A binder for a surface that mixes oily and charged side chains has to cover the first kind without stranding the second away from water. The site studied here, on a DWNN domain-containing protein from Anthemideae, posed that problem, with phenylalanine, leucine and valine lying among basic and acidic residues. The binder was a nanobody, and both chains are numbered sequentially, without an antibody numbering scheme. All structures and binding outcomes were computed, and none was checked by experiment.

Target sequence: MSIRFKFKSVIEFETLDIGRKPYISIGEVRSRIMNVKKLDNVFRKDSDLVLYDAVTGLEYGDDMFQIPTGSSLIVKRVPVEVASSAM

Starting nanobody: QVQLVESGGGLVQAGGSLRLSCAASGYTGSIDFMGWYRQAPGKERELVAGIDLELGSTYYADSVKGRFTISRDNAKNTVYLQMNSLKPEDTAVYYCAALTLGPGSELYWGQGTQVTVSS

Modelled complex:
Amino acid sequence: MSIRFKFKSVIEFETLDIGRKPYISIGEVRSRIMNVKKLDNVFRKDSDLVLYDAVTGLEYGDDMFQIPTGSSLIVKRVPVEVASSAM
Amino acid sequence: QVQLVESGGGLVQAGGSLRLSCAASGYTGSIDFMGWYRQAPGKERELVAGIDLELGSTYYADSVKGRFTISRDNAKNTVYLQMNSLKPEDTAVYYCAALTLGPGSELYWGQGTQVTVSS
């Protein structure tokens, strides 16, 4: 069972294996993507990812929300630094 | 495959400045992040500064905030680290790093450039 994802700047989707889970939370998907793309340990210790449904464009704002296997996601990087919050 | 070439290291007295450069080549799509790590003898490699090449957002380790500035050349995959008010504690080998986010994402490293700050 798997989820597909791509970053907005990337052309091709890639697969996230979720094992035998029929559903997965948005929070877990975000954490898994950070890990497999090495974002949690390299340059952006405080980076945040926003996930969108690739078909409907729905922004997933609730980390507890469950998405089914076979979902396709668009991943957007957003700044979490003080400068982006200091409007 | 990305290749990284660092330059600008050397010996400097405390309070002095150095500017490091890192040029990326080998062009397979876009590089998403570039930055600088450093490693002092007997210590783990630590992130010093980074920049998101799509967003322009920057990151600095607390130990270098206000003293170091990362920047880029908008026309090239080249980043710079301006290091001001250098301290003996900044002595290390400085490594350029680059990350690609496409399928099969890779973290690439330069060979390193020595920075030595004498008291």

At the start, the nanobody's Phe33, Leu47, Ala97, Leu99 and Leu107 gathered around target Phe43, while its Asp32, Asp52 and Glu54 formed salt bridges with target Arg77. In CDR3, Leu101 lay against the target's Phe7 and Leu39, and the backbone at positions 101 and 102 hydrogen-bonded to target Lys37. Every mutation below was made in the nanobody, and each mutant was compared with its parent, the best design up to that point.

The first mutant combined tyrosine 59 to arginine with glycine 104 to serine and was predicted to diminish binding. The original residues had only grazed the target's Phe43 and Lys37, respectively, and the mutant yielded no reliable pose. Such faint contacts did not explain the loss, and the parent was kept.

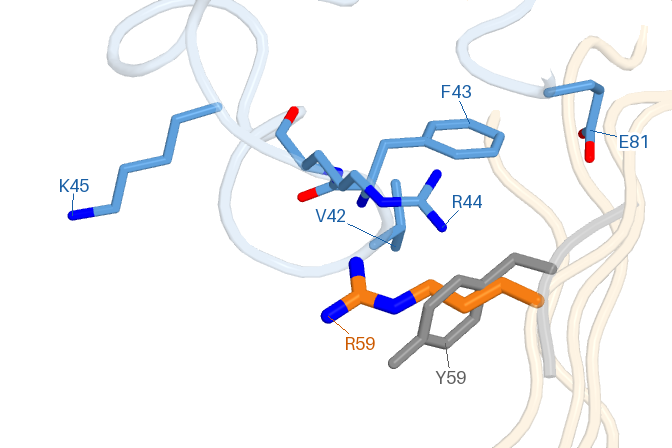
Tyrosine 59 to arginine near target Phe43 and Arg44, with the old side chain gray, the new one orange and the target's residues blue. The close-ups each come from a single predicted structure, whose polar contacts are dashed; a bond that most other predictions lack is treated as absent in the text.

Phenylalanine 33 to tyrosine, together with glutamate 106 to aspartate, was predicted to boost binding. Tyr33 preserved the ring's packing against the target's Leu39, Phe43 and Arg77 and added a hydrogen bond to Arg77. Asp106 formed a salt bridge with target Lys38, whereas the longer glutamate had found no steady partner. Either polar contact could have helped, and both mutations passed into the new parent.

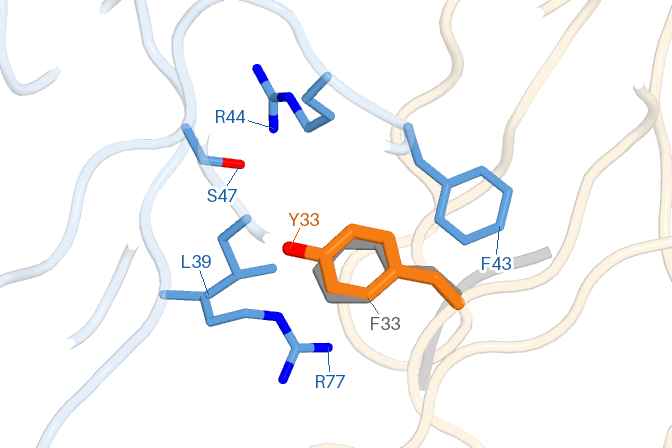
Phenylalanine 33 to tyrosine among target Leu39, Phe43 and Arg77.

A further boost in binding was predicted for tyrosine 33 to histidine. The smaller ring gave up the target's Leu39 and Arg77 but stayed on Phe43 and hydrogen-bonded to Asp46, which the nanobody's Ser57 and Asp52 now also reached. Histidine can both pack and donate a hydrogen bond, which probably suited a position between an aromatic ring and a carboxylate. His33 was carried forward.

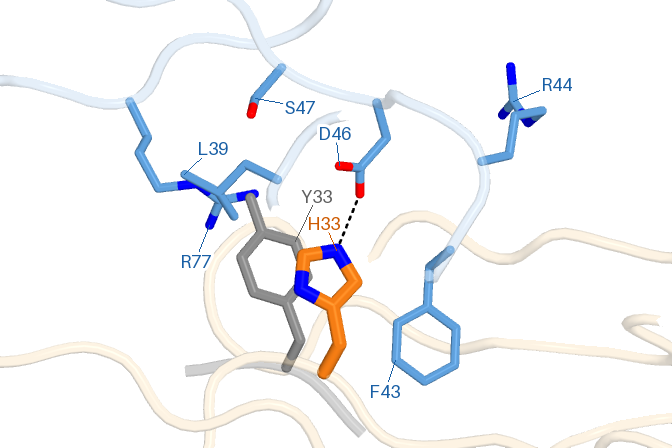
Tyrosine 33 to histidine with target Phe43, Asp46 and Arg77.

Aspartate 52 to tyrosine with leucine 99 to glutamate was predicted to diminish binding greatly. No credible pose emerged. In the parent, Asp52 had paired with target Arg77, and Leu99 had rested on target Lys38 and Phe43. Removing a salt bridge or placing a charge against an aromatic face could each have been costly, and the pair was discarded.

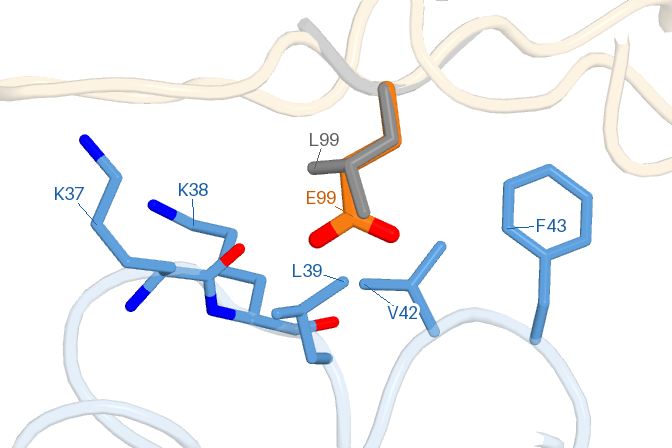
Leucine 99 to glutamate, laid onto the parent's pose, near target Lys38, Leu39 and Phe43.

With glycine 50 to proline, predicted binding fell steeply. Gly50 had only brushed target Phe43, yet the mutant could not be placed with confidence. Proline restricts the backbone and lacks an amide hydrogen, so it may have distorted the strand leading into CDR2. The parent stood.

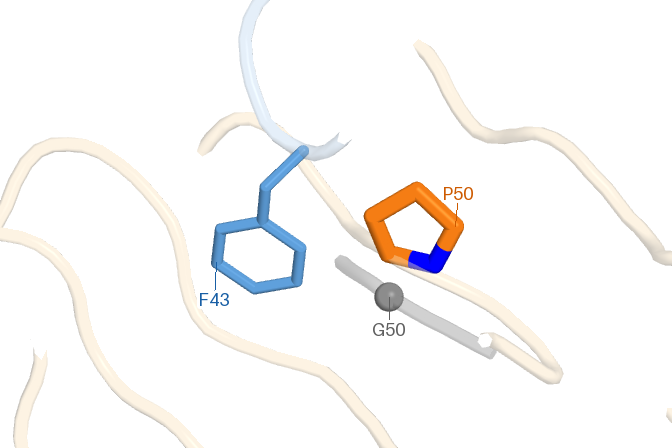
Glycine 50 to proline beside target Phe43.

Histidine 33 to tyrosine, accompanied by glycine 104 to glutamate, was predicted to diminish binding. Tyr33 recovered its earlier contacts, but the hydrogen bonds from positions 33 and 57 to target Asp46 disappeared. Position 104 had no lasting contact before or after. This agreed with the earlier preference for histidine, although the glutamate may have contributed, and neither mutation was kept.

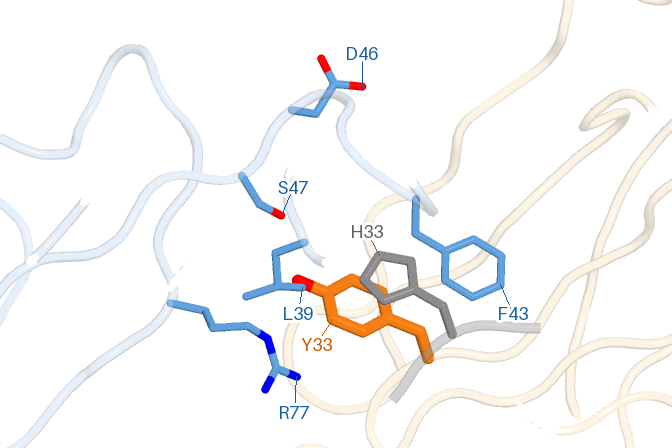
Histidine 33 to tyrosine with target Leu39, Phe43, Asp46 and Arg77.

Binding was also predicted to diminish with glycine 102 to tyrosine. The ring reached the target's Val10 and Glu12 and hydrogen-bonded to the latter. However, this position lost its backbone hydrogen bond to target Lys37, and neighboring Pro103 left target Glu12 and Glu14. The new contacts apparently did not repay the disturbance to the loop, so glycine remained.

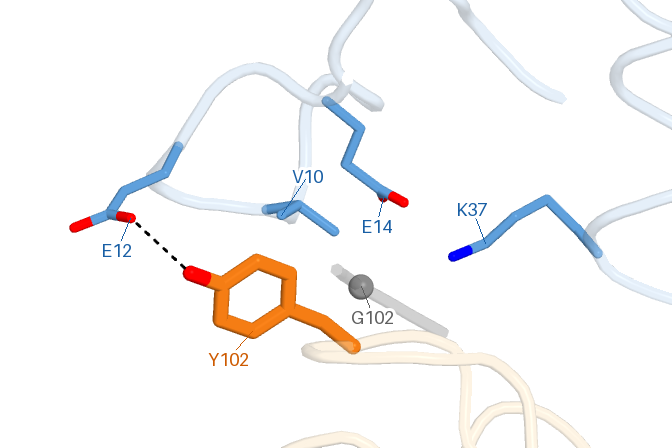
Glycine 102 to tyrosine near target Val10, Glu12, Glu14 and Lys37.

The pairing of glycine 50 to serine and serine 57 to tyrosine was predicted to boost binding. Ser50 packed against target Phe43, which glycine had hardly reached. Tyr57 exchanged a hydrogen bond to target Asp46 for packing against Asp46 and Pro79. Nearby, the nanobody's Tyr59 gained a hydrogen bond to target Arg44, and its Leu99 met target Leu39. Fuller surface coverage was a plausible cause, and this double mutant became the parent.

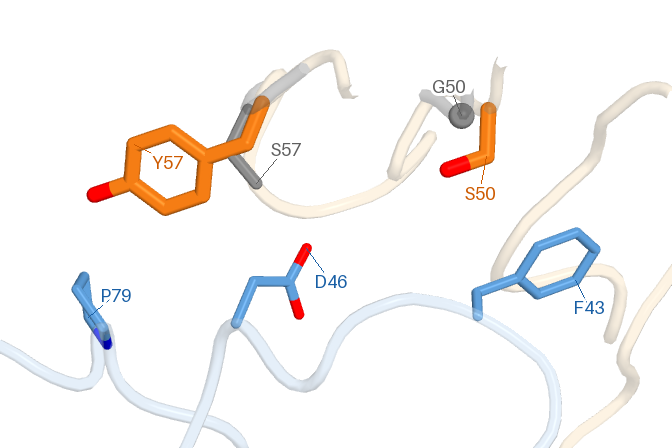
Glycine 50 to serine and serine 57 to tyrosine with target Phe43, Asp46 and Pro79.

Leucine 101 to methionine was predicted to diminish binding sharply. Methionine retained the packing on target Phe7 and Leu39 and the backbone bond to Lys37, and even added packing on that lysine, although the nanobody's Leu99 lost touch with Leu39. These small shifts did not account for so large an effect. Branched leucine may simply have fitted better than a flexible chain, and it was retained.

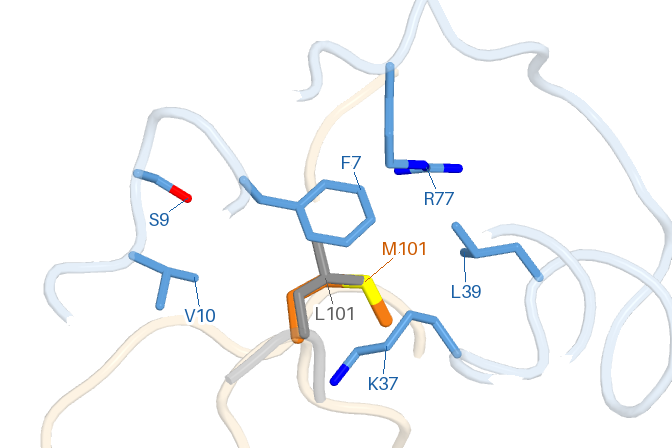
Leucine 101 to methionine among target Phe7, Lys37 and Leu39.

Glycine 102 to aspartate left predicted binding essentially unchanged. Unlike tyrosine, aspartate preserved the backbone hydrogen bond to target Lys37, though the nanobody's Asp106 lost a salt bridge with the same lysine. The position thus seemed to tolerate a side chain provided that the backbone bond survived. The parent was not replaced.

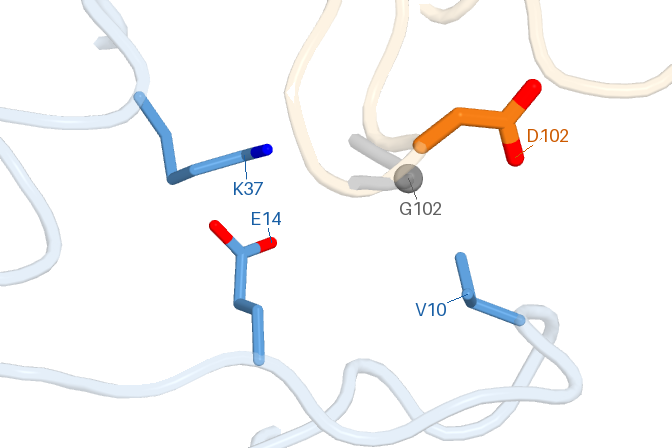
Glycine 102 to aspartate near target Val10, Glu14 and Lys37.

For aspartate 32 to tryptophan with leucine 107 to glutamine, the prediction was a severe loss of binding. Asp32 had formed a salt bridge with target Arg77, and Leu107 had covered target Val42. One mutation removed a charge and the other made a nonpolar contact polar, but without a dependable pose their effects could not be told apart. Both were dropped.

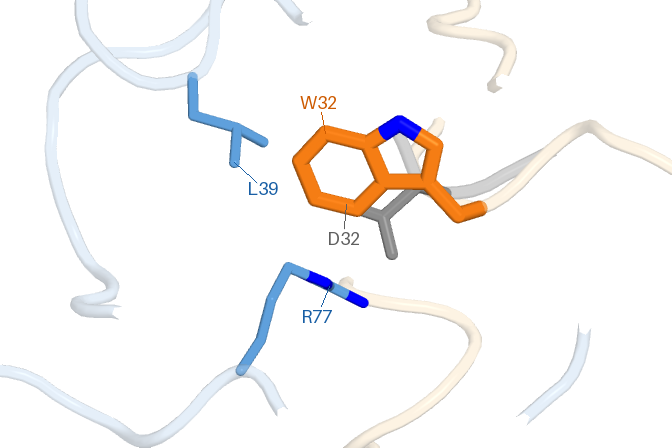
Aspartate 32 to tryptophan beside target Leu39 and Arg77.

Leucine 101 to lysine plus leucine 107 to aspartate was likewise predicted to diminish binding greatly. Here too the pose was unresolved. The leucines had covered the target's Phe7, Leu39 and Val42, surfaces that offer a charged group little in return for shedding water. That penalty could have applied at either position, and the leucines stayed.

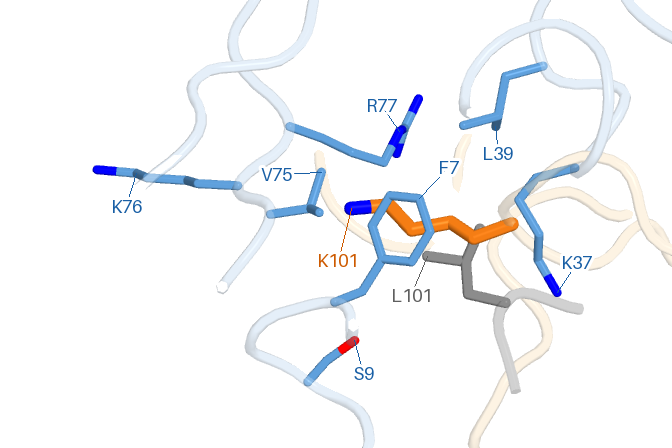
Leucine 101 to lysine, laid onto the parent's pose, near target Phe7, Leu39 and Arg77.

The mutation of aspartate 32 to glutamate was predicted to diminish binding. The salt bridge with target Arg77 survived, but the longer side chain brought its negative charge close to target Asp46, and the nanobody's Leu99 slipped off target Leu39. Reach appeared to matter as well as charge, so aspartate was kept.

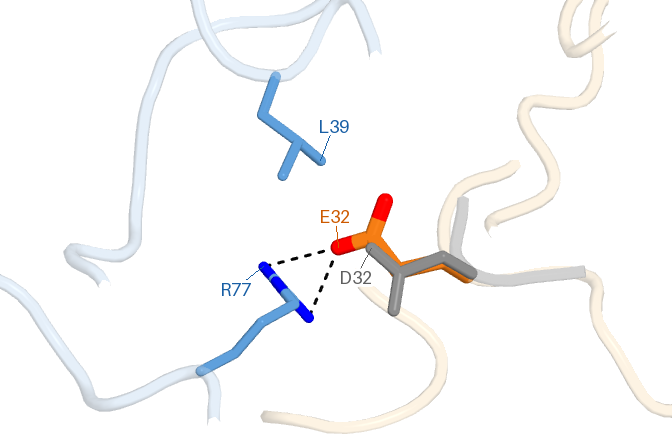
Aspartate 32 to glutamate beside target Leu39 and Arg77.

Predicted binding dropped heavily when aspartate 32 to tyrosine was combined with tyrosine 57 to asparagine. Tyr32 lay against target Leu39 and Arg77 but could not form the salt bridge. Asn57 hydrogen-bonded to the backbone of target Asp46 in place of the ring's packing on Asp46 and Pro79, and the nanobody's Tyr59 lost its bond to target Arg44. The new contacts were seemingly poor substitutes, and the parent remained.

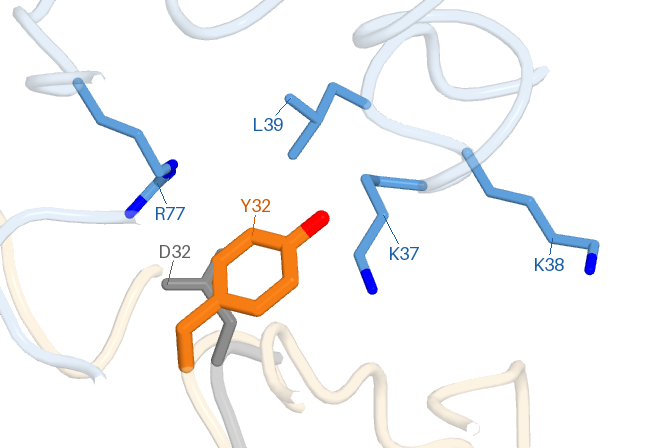
Aspartate 32 to tyrosine near target Lys37, Leu39 and Arg77.

Glycine 35 to valine with leucine 99 to tryptophan was predicted to diminish binding by a wide margin. Val35 packed on target Phe43, which glycine had merely skimmed, while Trp99 kept target Lys38 and Phe43 but exchanged Leu39 for Arg44. The nanobody's Tyr37 lost its hydrogen bond to the backbone of target Val42, and its Asp32 and His33 gained contacts with Arg44. This rearrangement suggested crowding around Phe43, and the mutant was set aside.

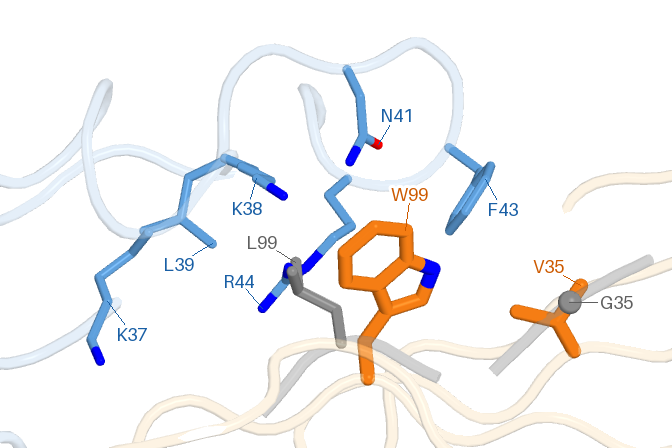
Glycine 35 to valine and leucine 99 to tryptophan with target Lys38, Leu39, Phe43 and Arg44.

A large predicted decline in binding followed tyrosine 59 to glutamate with alanine 97 to proline. Glu59 turned a hydrogen bond with target Arg44 into a salt bridge, and Pro97 touched target Phe43 as alanine had. Apart from the nanobody's Leu99 leaving target Leu39, the contacts offered little explanation. Proline may have strained the base of CDR3, but it was not tested alone. Neither mutation was adopted.

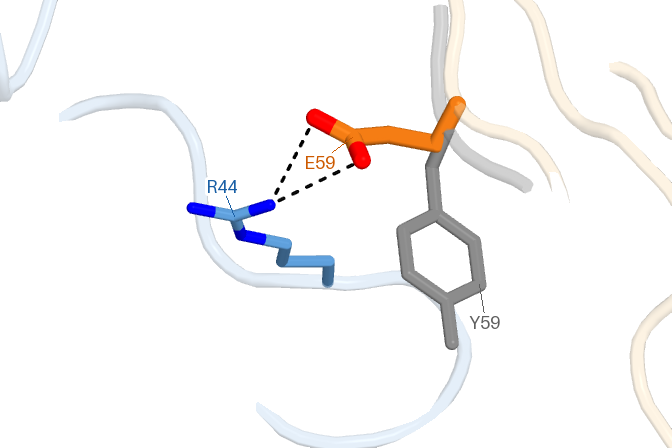
Tyrosine 59 to glutamate beside target Arg44.

Tyrosine 57 to serine and aspartate 106 to lysine were together predicted to diminish binding. Ser57 regained its hydrogen bond to target Asp46 but gave up the ring's packing there and on Pro79. Asp106 had paired with both Lys37 and Lys38 of the target, whereas Lys106 made no stable contact, as expected of a like charge. Either loss could have mattered, and the parent was retained.

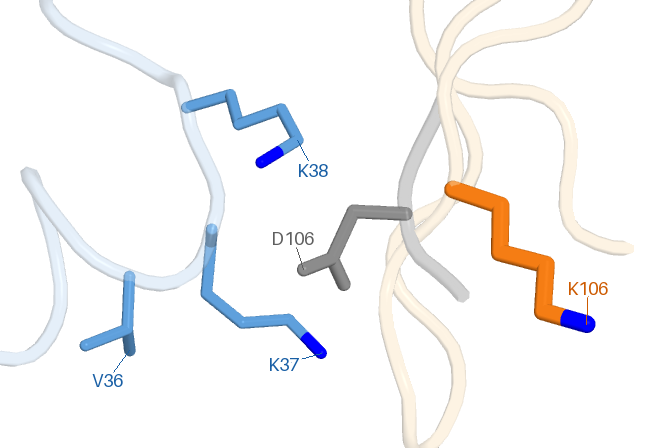
Aspartate 106 to lysine near target Val36, Lys37 and Lys38.

Serine 30 to tyrosine was predicted to boost binding. Serine had scarcely reached target Val10, but the tyrosine packed against it and hydrogen-bonded to target Glu12 and the backbone of Ile11. A long aromatic side chain with a polar tip apparently suited this loop, extending the interface without displacing existing contacts. The mutation was kept.

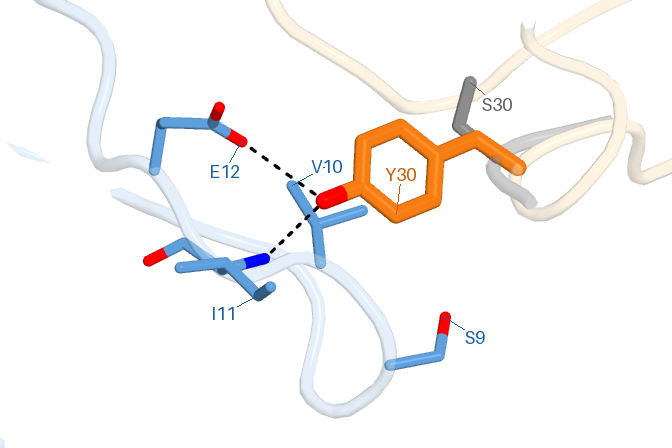
Serine 30 to tyrosine with target Val10, Ile11 and Glu12.

That mutant was the best design overall, differing from the start by Tyr30, His33, Ser50, Tyr57 and Asp106. It was predicted to bind far better than the starting nanobody, although confidence in its modelled interface was only moderate.

Final nanobody: QVQLVESGGGLVQAGGSLRLSCAASGYTGYIDHMGWYRQAPGKERELVASIDLELGYTYYADSVKGRFTISRDNAKNTVYLQMNSLKPEDTAVYYCAALTLGPGSDLYWGQGTQVTVSS

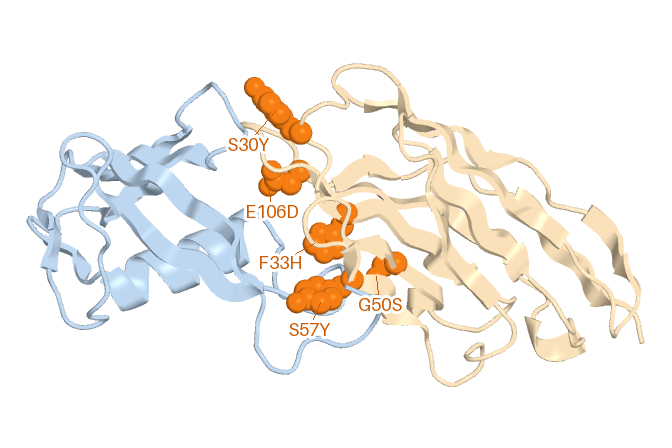
The final complex, with the target pale blue, the nanobody pale orange and the side chains that differ from the start as orange spheres.

For this target, the predictions favored a closely fitted nonpolar center. Target Phe43 was covered by the nanobody's His33, Leu47, Ser50, Ala97 and Leu99, while Leu101 lay on target Phe7 and Leu39 and Leu107 on target Val42. Around that center, they favored acids at binder positions 32, 52 and 54 for target Arg77, with the short aspartate preferred at 32, and an aspartate at 106 for target Lys37 and Lys38. Histidine at 33 served target Asp46, and tyrosines at 30 and 57 extended the binder toward target Val10 and Pro79. The evidence was most direct at positions 30, 32, 33, 50, 101 and 102, where single mutations were examined.

The predictions disfavored proline at 50, methionine at 101 and a bulky ring at 102 that cost the backbone bond to target Lys37. Less certainly, because these mutations came in pairs, they disfavored charged or polar replacements for the CDR3 leucines, extra bulk at 35 and 99, proline at 97 and a positive charge at 106. New contacts were most promising when they left the central packing and the surrounding salt bridges intact.